# A helical minibinder against a DUF86 domain-containing protein

The starting design was a 72-residue minibinder that laid two helices and an N-terminal loop against a largely helical site on its target, a DUF86 domain-containing protein from Candidatus Roizmanbacteria.

Target: MLNADLIKTKIDYIIQDLARLSSYKDISFQEYSDDQMIQATIERFLERIVNRALDINQHIILMEIQPEITNPIEYFETFIALSNLKIYDKAFADEIAKSAGFRNMLAHNYDDMDPKIIFDSIQSALEHYPKYCSYILKFLEKENN

Starting design: MKFSDFSDLSPEDIEIMIKYLEKVLEKVREEKEELKKSKDSKSEEVIDELEDLDEMERGLEDLIRRLKAALQ

Modelled complex:
């Protein structure tokens, strides 16, 4: 059975980081590039948003499919799996899965990463993750009926 | 100024999100008021926490405003 309270707690954290990230919605690329503290702050918010969404995805997949737990789905394929459960459509799933791809790149080598990719992720996150949260909350309402 | 496009959300989806965001905003405002009443309210740690809460409050207000505009 889905743990709705656990999912809502993670949604609260996503919303808090979206709210913090929105302070940077109008930052110029030069301001971003010139300030390593701003870079680190934005990256932290973006990474936490994605990680918490991945946690939600994995929880839903585990409880709704009840799979053998020995074989994990690749992290970003979990966004696609939610469209197969009809939580949101495939077009949205493709968009949010692509926008989350930077998280793997951060884990491998931040210093080689084009800072423009992270900068562009600010607007992408502010567009996609409010919608994601709304779809998850609607799904939880249907499951509690 | 850049706009988030919520046109692919139904009115029901938007209303669910607004309701949830307003609850989070209320909790943020309550925490701000409690910190302001604290006898330690001038400490660097409390000042930093109040700045973080101010940031969250403004972001939540903006997101709620955009979602309400999408209902129009």
């Amino acid at each position: 059975m889905l743990n709705a309270d656990l999912i809502k707690t993670k949604i609260d954290y996503i919303i808090q980081d979206l709210a913090r990230l929105s302070s940077y919605k109008d930052i110029s690329f030069q301001e971003y590039s010139d300030d390593q503290m701003i870079q680190a702050t934005i990256e932290r918010f973006l990474e936490r948003i994605v990680n918490r969404a991945l946690d939600i995805n994995q929880h839903i997949i585990l409880m709704e499919i009840q799979p053998e737990i020995t074989n994990p789905i690749e992290y970003f394929e979990t966004f696609i799996a939610l469209s197969n459960l009809k939580i949101y459509d495939k077009a949205f799933a493709d968009e949010i899965a692509k926008s989350a791809g930077f998280r793997n790149m951060l884990a491998h080598n931040y210093d080689d990463m084009d800072p423009k990719i992270i900068f562009d992720s600010i607007q992408s996150a502010l567009e996609h993750y409010p919608k994601y949260c709304s779809y998850i909350l609607k799904f939880l309402e249907k499951e509690n009926n | 100024m850049k706009f988030s496009d919520f046109s692919d959300l139904s009115p029901e989806d938007i209303e669910i999100m607004i309701k949830y965001l307003e609850k989070v905003l209320e909790k943020v405002r309550e925490e701000k008021e409690e910190l302001k009443k604290s006898k330690d309210s001038k400490s660097e740690e409390v000042i930093d926490e109040l700045e973080d809460l101010d940031e969250m409050e403004r972001g939540l207000e903006d997101l709620i405003r955009r979602l309400k505009a999408a209902l129009q």

The binder's loop lay over target Pro130, Lys131 and Tyr135. Its first helix ran from target Lys138 toward Asp12 and Ile15, while its second crossed target Ala19, Arg20 and Ser23.

All structures and effects on binding described here came from prediction, not laboratory measurement. Each round made replacements in the binder and compared the result with the baseline, the best design up to then.

## The first helix and its surroundings

Round 1 introduced p.Tyr20Ser/p.Val24Tyr. Binder Tyr20 had packed against target Ile11, Asp12, Ile15 and Leu137 and hydrogen-bonded to Asp12 and the Lys8 backbone; Val24 had grazed target Asp12 and Ile15. The variant ranked far worse and could not be placed reliably. Losing the ring or crowding position 24 could have been responsible.

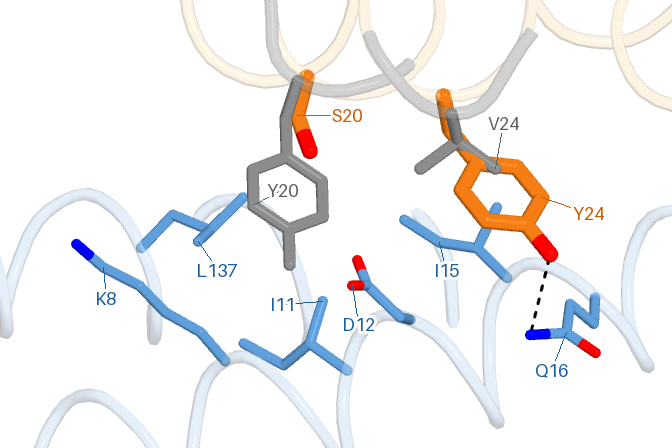
Close-up of p.Tyr20Ser/p.Val24Tyr near target Asp12 and Ile15, with old side chains gray, new ones orange and target residues blue. The close-ups each come from a single predicted structure, whose polar contacts are dashed; the text follows the consensus of the predictions, so the two can differ.

Round 2 changed the same tyrosine alone, with p.Tyr20Asn. Predicted affinity fell sharply, and no dependable pose emerged. Asparagine can form hydrogen bonds, so polarity by itself was apparently insufficient here.

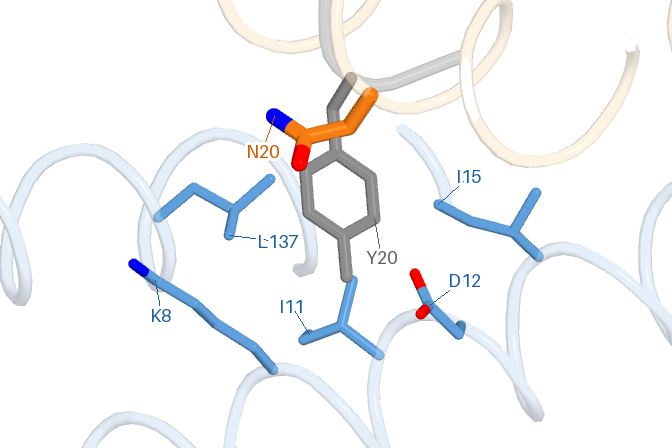
p.Tyr20Asn beside target Ile11, Asp12, Ile15 and Leu137.

In round 3, p.Ser10Asp/p.Leu63Thr altered a serine that brushed target Lys138 and a leucine resting on target Pro130. The pair ranked far worse, with its placement uncertain. Smaller, more polar threonine may have covered the proline poorly, though the aspartate could also have contributed.

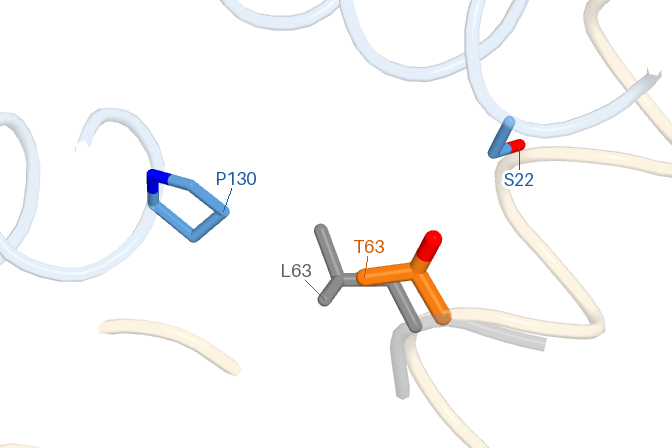
p.Leu63Thr with target Ser22 and Pro130.

Round 4 tested p.Leu21Trp, where the leucine had leaned on target Ile15. Predicted affinity dropped steeply, and the complex had no trustworthy arrangement. The indole was probably too bulky for the space.

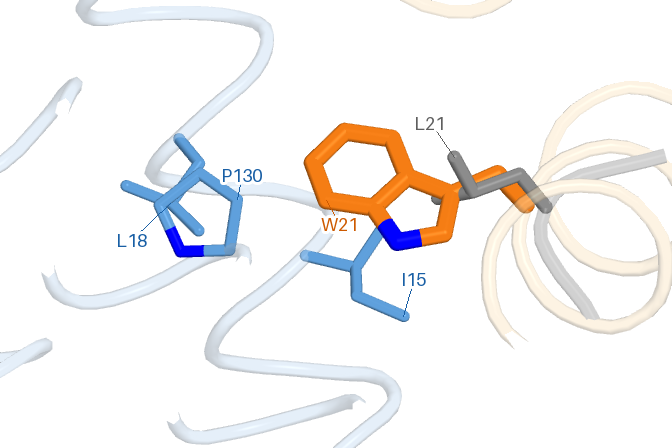
p.Leu21Trp near target Ile15, Leu18 and Pro130.

Round 5 combined p.Asp8Glu/p.Tyr20Leu, lengthening the aspartate that formed a salt bridge with target Lys131 and replacing the tyrosine beside target Asp12. This design ranked far worse and lacked a reliable pose. Leucine offered neither a ring nor a hydrogen-bonding group, but its effect was not isolated.

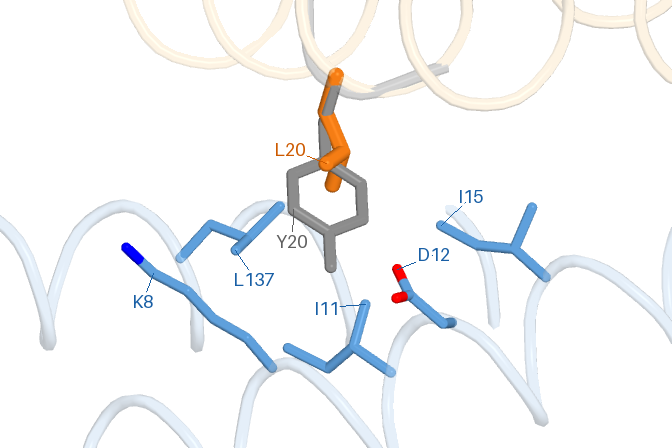
p.Tyr20Leu, overlaid on the baseline's pose, near target Asp12, Ile15 and Leu137.

Round 6 brought p.Phe6Arg/p.Tyr20Phe. Binder Phe6 had covered target Pro130 and Lys131, and Tyr20 carried the hydroxyl available to target Asp12. The variant ranked worse, again without a credible placement. Either the missing hydroxyl or a positive charge next to the lysine might have explained this.

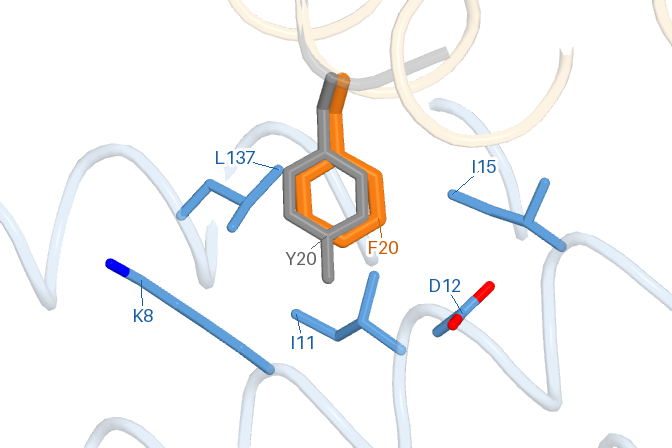
p.Tyr20Phe with target Lys8, Asp12 and Leu137.

Round 7 applied p.Tyr20His to the tyrosine spanning target Asp12 and its hydrophobic neighbors. Predicted affinity rose greatly, and this became the baseline. Histidine kept a hydrogen bond to target Asp12 and packing on Leu137 while giving up the other contacts. A compact polar ring seemed to fit best, consistent with the poorer showing of side chains lacking either the ring or the polarity.

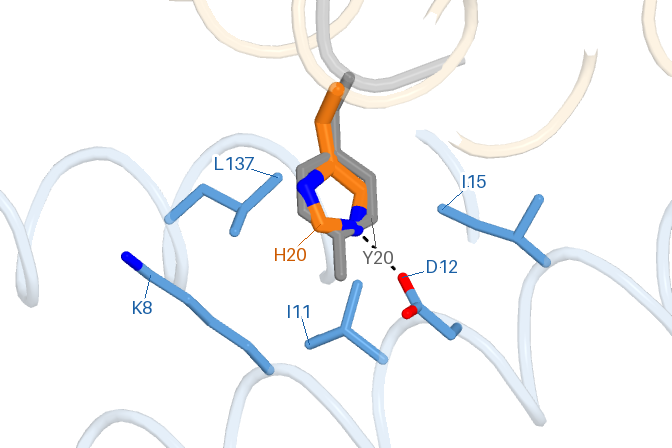
p.Tyr20His facing target Asp12 and Leu137.

## The loop and the second helix

Round 8 made p.Leu9Asp/p.Glu55Gln. Binder Leu9 had nestled against target Lys131 and Tyr135, while Glu55 only skimmed target Ala19, Arg20 and Ser23 in this baseline. The combination ranked worse. Gln55 packed against and hydrogen-bonded to target Ser23 and Arg20, the latter through its backbone. Asp9, however, scarcely reached target Tyr135, and binder Asp5 and Asp8 lost their hold on target Lys131. A loosened loop may have outweighed the gains.

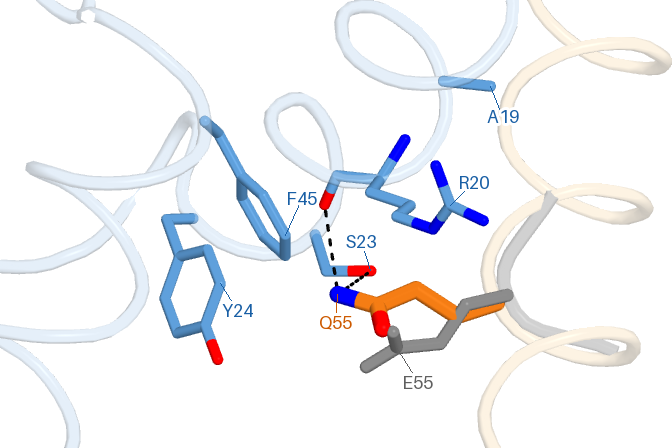
p.Glu55Gln near target Ala19, Arg20 and Ser23.

In round 9, p.Leu9Val/p.Asp62Leu shortened that loop leucine and removed an aspartate paired with target Lys25. A large fall in predicted affinity followed, with no reliable pose. Reduced packing and the missing charge were both plausible causes.

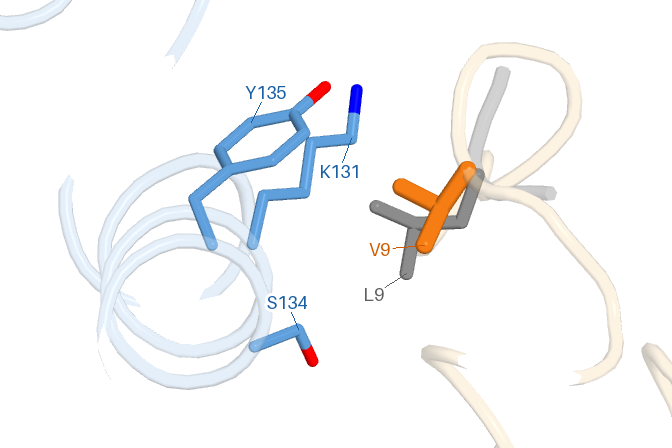
p.Leu9Val with target Lys131, Ser134 and Tyr135.

Round 10 paired the same leucine with another position in p.Leu9Tyr/p.Asp13Ser. Binder Asp13 had a backbone hydrogen bond with target Ser134, packing on Tyr135 and a salt bridge to Lys138. The design ranked far worse. Tyr9 retained the leucine's partners and bonded to the target Lys131 backbone, but Ser13 made only glancing contacts. Binder Asp5 and Asp8 again lost contacts with that lysine, suggesting a disturbed loop.

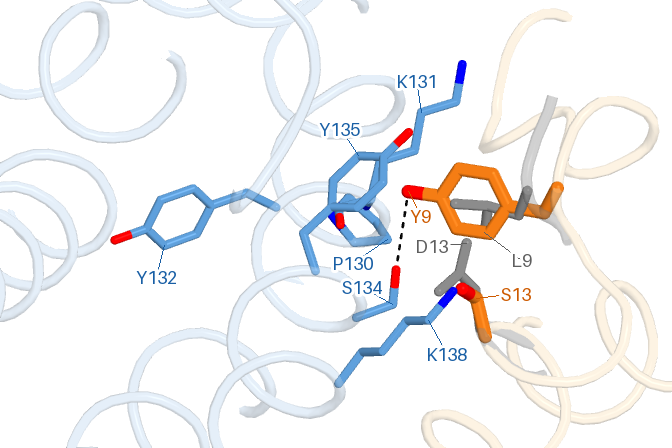
p.Leu9Tyr/p.Asp13Ser among target Lys131, Ser134, Tyr135 and Lys138.

Round 11 introduced p.Glu12Tyr/p.Glu55Phe, replacing a glutamate salt-bridged to target Lys138 and another lightly touching target Arg20 and Ser23. Predicted affinity fell a long way. Tyr12 packed on target Lys138 and hydrogen-bonded to Glu141, and Phe55 lay against target Arg20 and Ser23. Meanwhile, binder Ile16 left target Glu141, and binder Asp8 approached the like-charged target Glu95. Aromatic packing apparently did not compensate for removing acids from a basic surface.

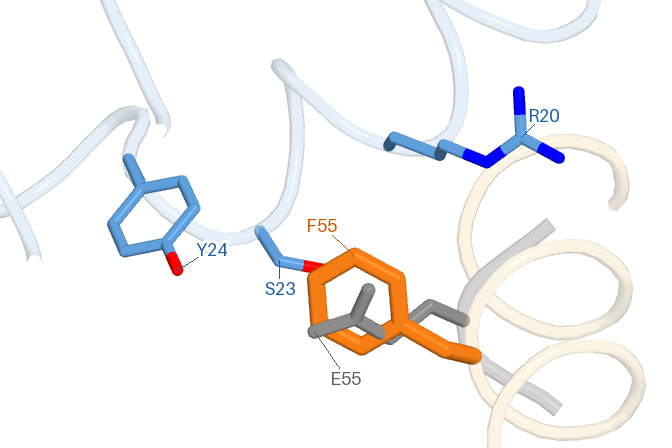
p.Glu55Phe beside target Arg20, Ser23 and Tyr24.

Round 12 tried p.Leu60Tyr at a leucine that sat on target Ala19. It ranked far worse, and its position on the target was unresolved. The close approach permitted by alanine probably left little room for tyrosine.

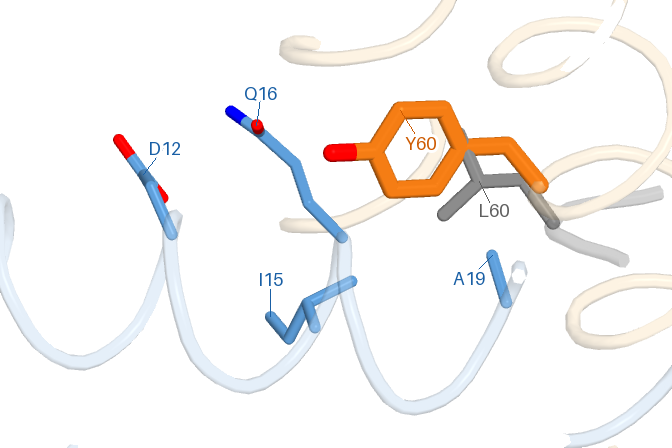
p.Leu60Tyr near target Ile15, Gln16 and Ala19.

## Around the rim of the interface

Round 13 made p.Phe6Tyr/p.Val24Leu, changing the ring over target Pro130 and Lys131 and the valine at the edge of target Asp12 and Ile15. Predicted affinity rose, and both replacements entered the baseline. Tyr6 kept its packing and hydrogen-bonded to the target Leu126 backbone, while Leu24 reached Ile15 properly. Binder Asp5 lost its backbone bond with target Lys131. Either modest extension could have improved the fit.

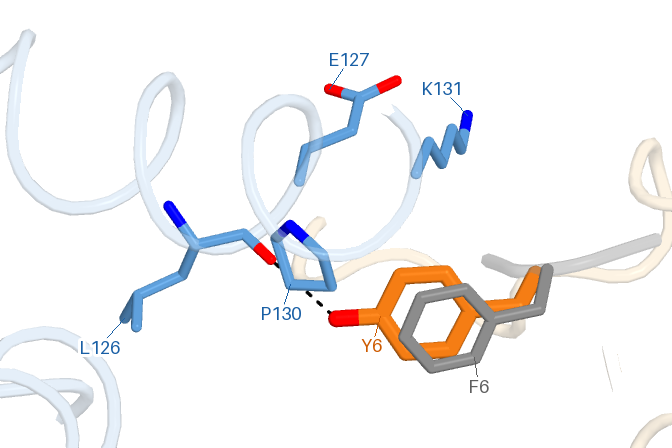
p.Phe6Tyr with target Leu126, Pro130 and Lys131.

In round 14, p.Lys19Arg replaced a lysine with no persistent target contact. The ranking was essentially unchanged, so the baseline stood. Arginine formed a salt bridge with target Glu141, perhaps too exposed to water to add much.

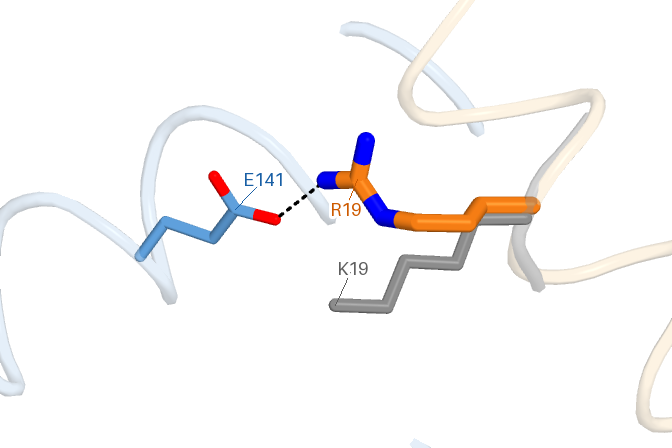
p.Lys19Arg and target Glu141.

Round 15 tested p.Asp13Thr/p.Met56Ile. The aspartate had engaged target Ser134, Tyr135 and Lys138, and the methionine had packed on target Gln16 and Arg20. The pair ranked better and was carried forward. Thr13 rested on target Ser134 without the salt bridge, and Ile56 kept the methionine's partners. Binder Asp5 regained its bond and His20 reached target Lys8, although binder Leu60 left target Ala19. Threonine's methyl group may have supplied packing that serine could not, but neither replacement was tested alone.

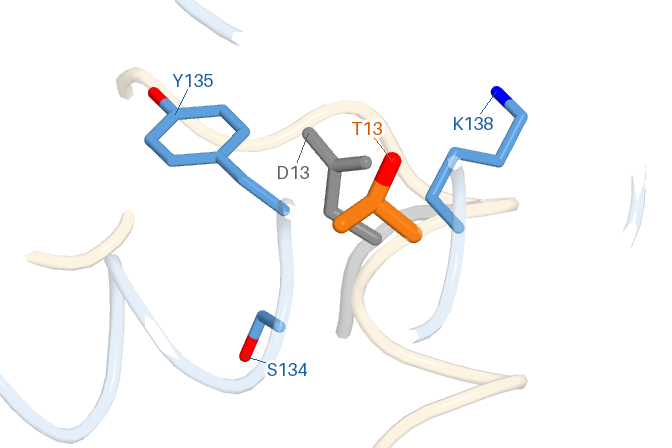
p.Asp13Thr beside target Ser134, Tyr135 and Lys138.

Round 16 combined p.Ser4Phe/p.Leu63Val, at a serine with no lasting contact and the leucine on target Pro130. Predicted affinity fell. Phe4 found target Leu126, but Val63 had no stable partner; binder Met17 and Glu55 also lost packing on target Cys133 and Ser23, respectively. As with threonine earlier, position 63 may have become too short.

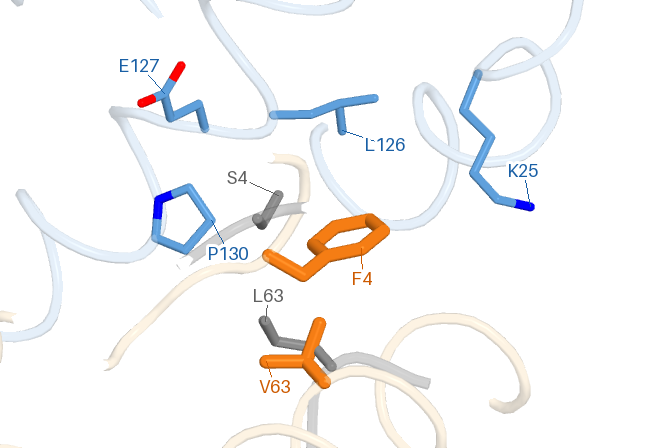
p.Ser4Phe/p.Leu63Val near target Lys25, Leu126 and Pro130.

Round 17 enlarged that leucine over target Pro130 with p.Leu63Phe. The variant ranked about level with the baseline and was not adopted. Phe63 packed on target Leu18 and Ala19 instead, while binder Met17 lost target Cys133. One hydrophobic fit seemed to have been traded for a comparable one.

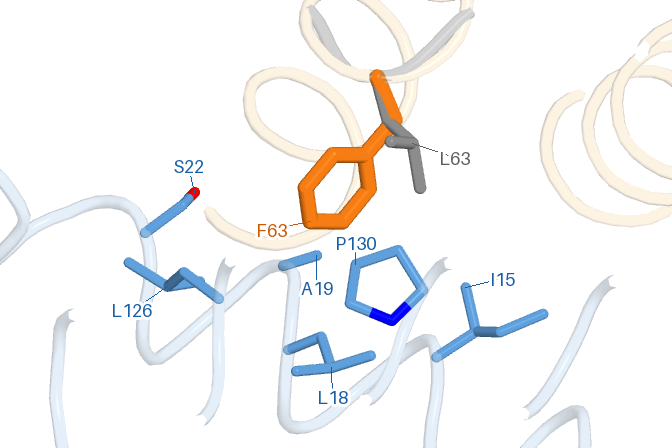
p.Leu63Phe among target Leu18, Ala19 and Pro130.

## What the target wanted from a binder

The best design, from round 15, carried p.Phe6Tyr/p.Asp13Thr/p.Tyr20His/p.Val24Leu/p.Met56Ile. It ranked far better than the start, with a confidently predicted interface.

Final design: MKFSDYSDLSPETIEIMIKHLEKLLEKVREEKEELKKSKDSKSEEVIDELEDLDEIERGLEDLIRRLKAALQ

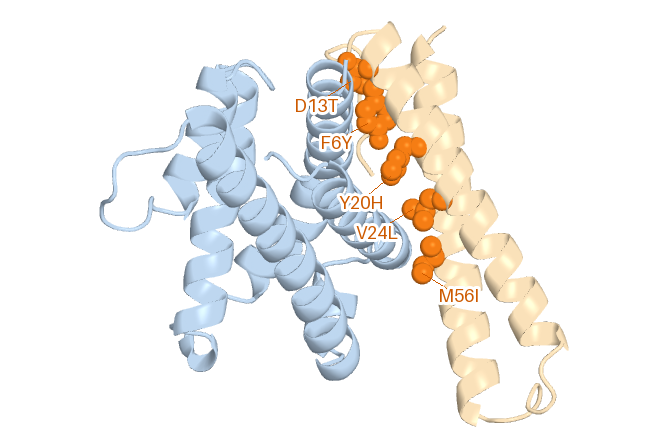
The final complex, with the target pale blue, the binder pale orange and side chains differing from the start as orange spheres.

The predictions most clearly favored a compact polar ring, histidine, at binder position 20, against target Asp12 and Leu137. Nearby, binder Met17, Leu21 and Leu24 covered target Ile15, and binder Ile16 lay on Leu137. Position 63 accepted leucine or phenylalanine, both large and hydrophobic.

Evidence from paired replacements was less certain. It favored an aromatic ring at binder position 6 and leucine at 9 around target Lys131, with threonine at 13 and isoleucine at 56. The best design also retained acids at binder positions 8, 12, 52 and 62, opposite target Lys131, Lys138, Arg20 and Lys25, respectively.

The predictions argued against bulky aromatics at binder positions 21 and 60, side chains without a polar ring at 20 and, more tentatively, short ones at 63 or changes that loosened the loop from target Lys131. Extra contacts alone did not reliably raise predicted affinity.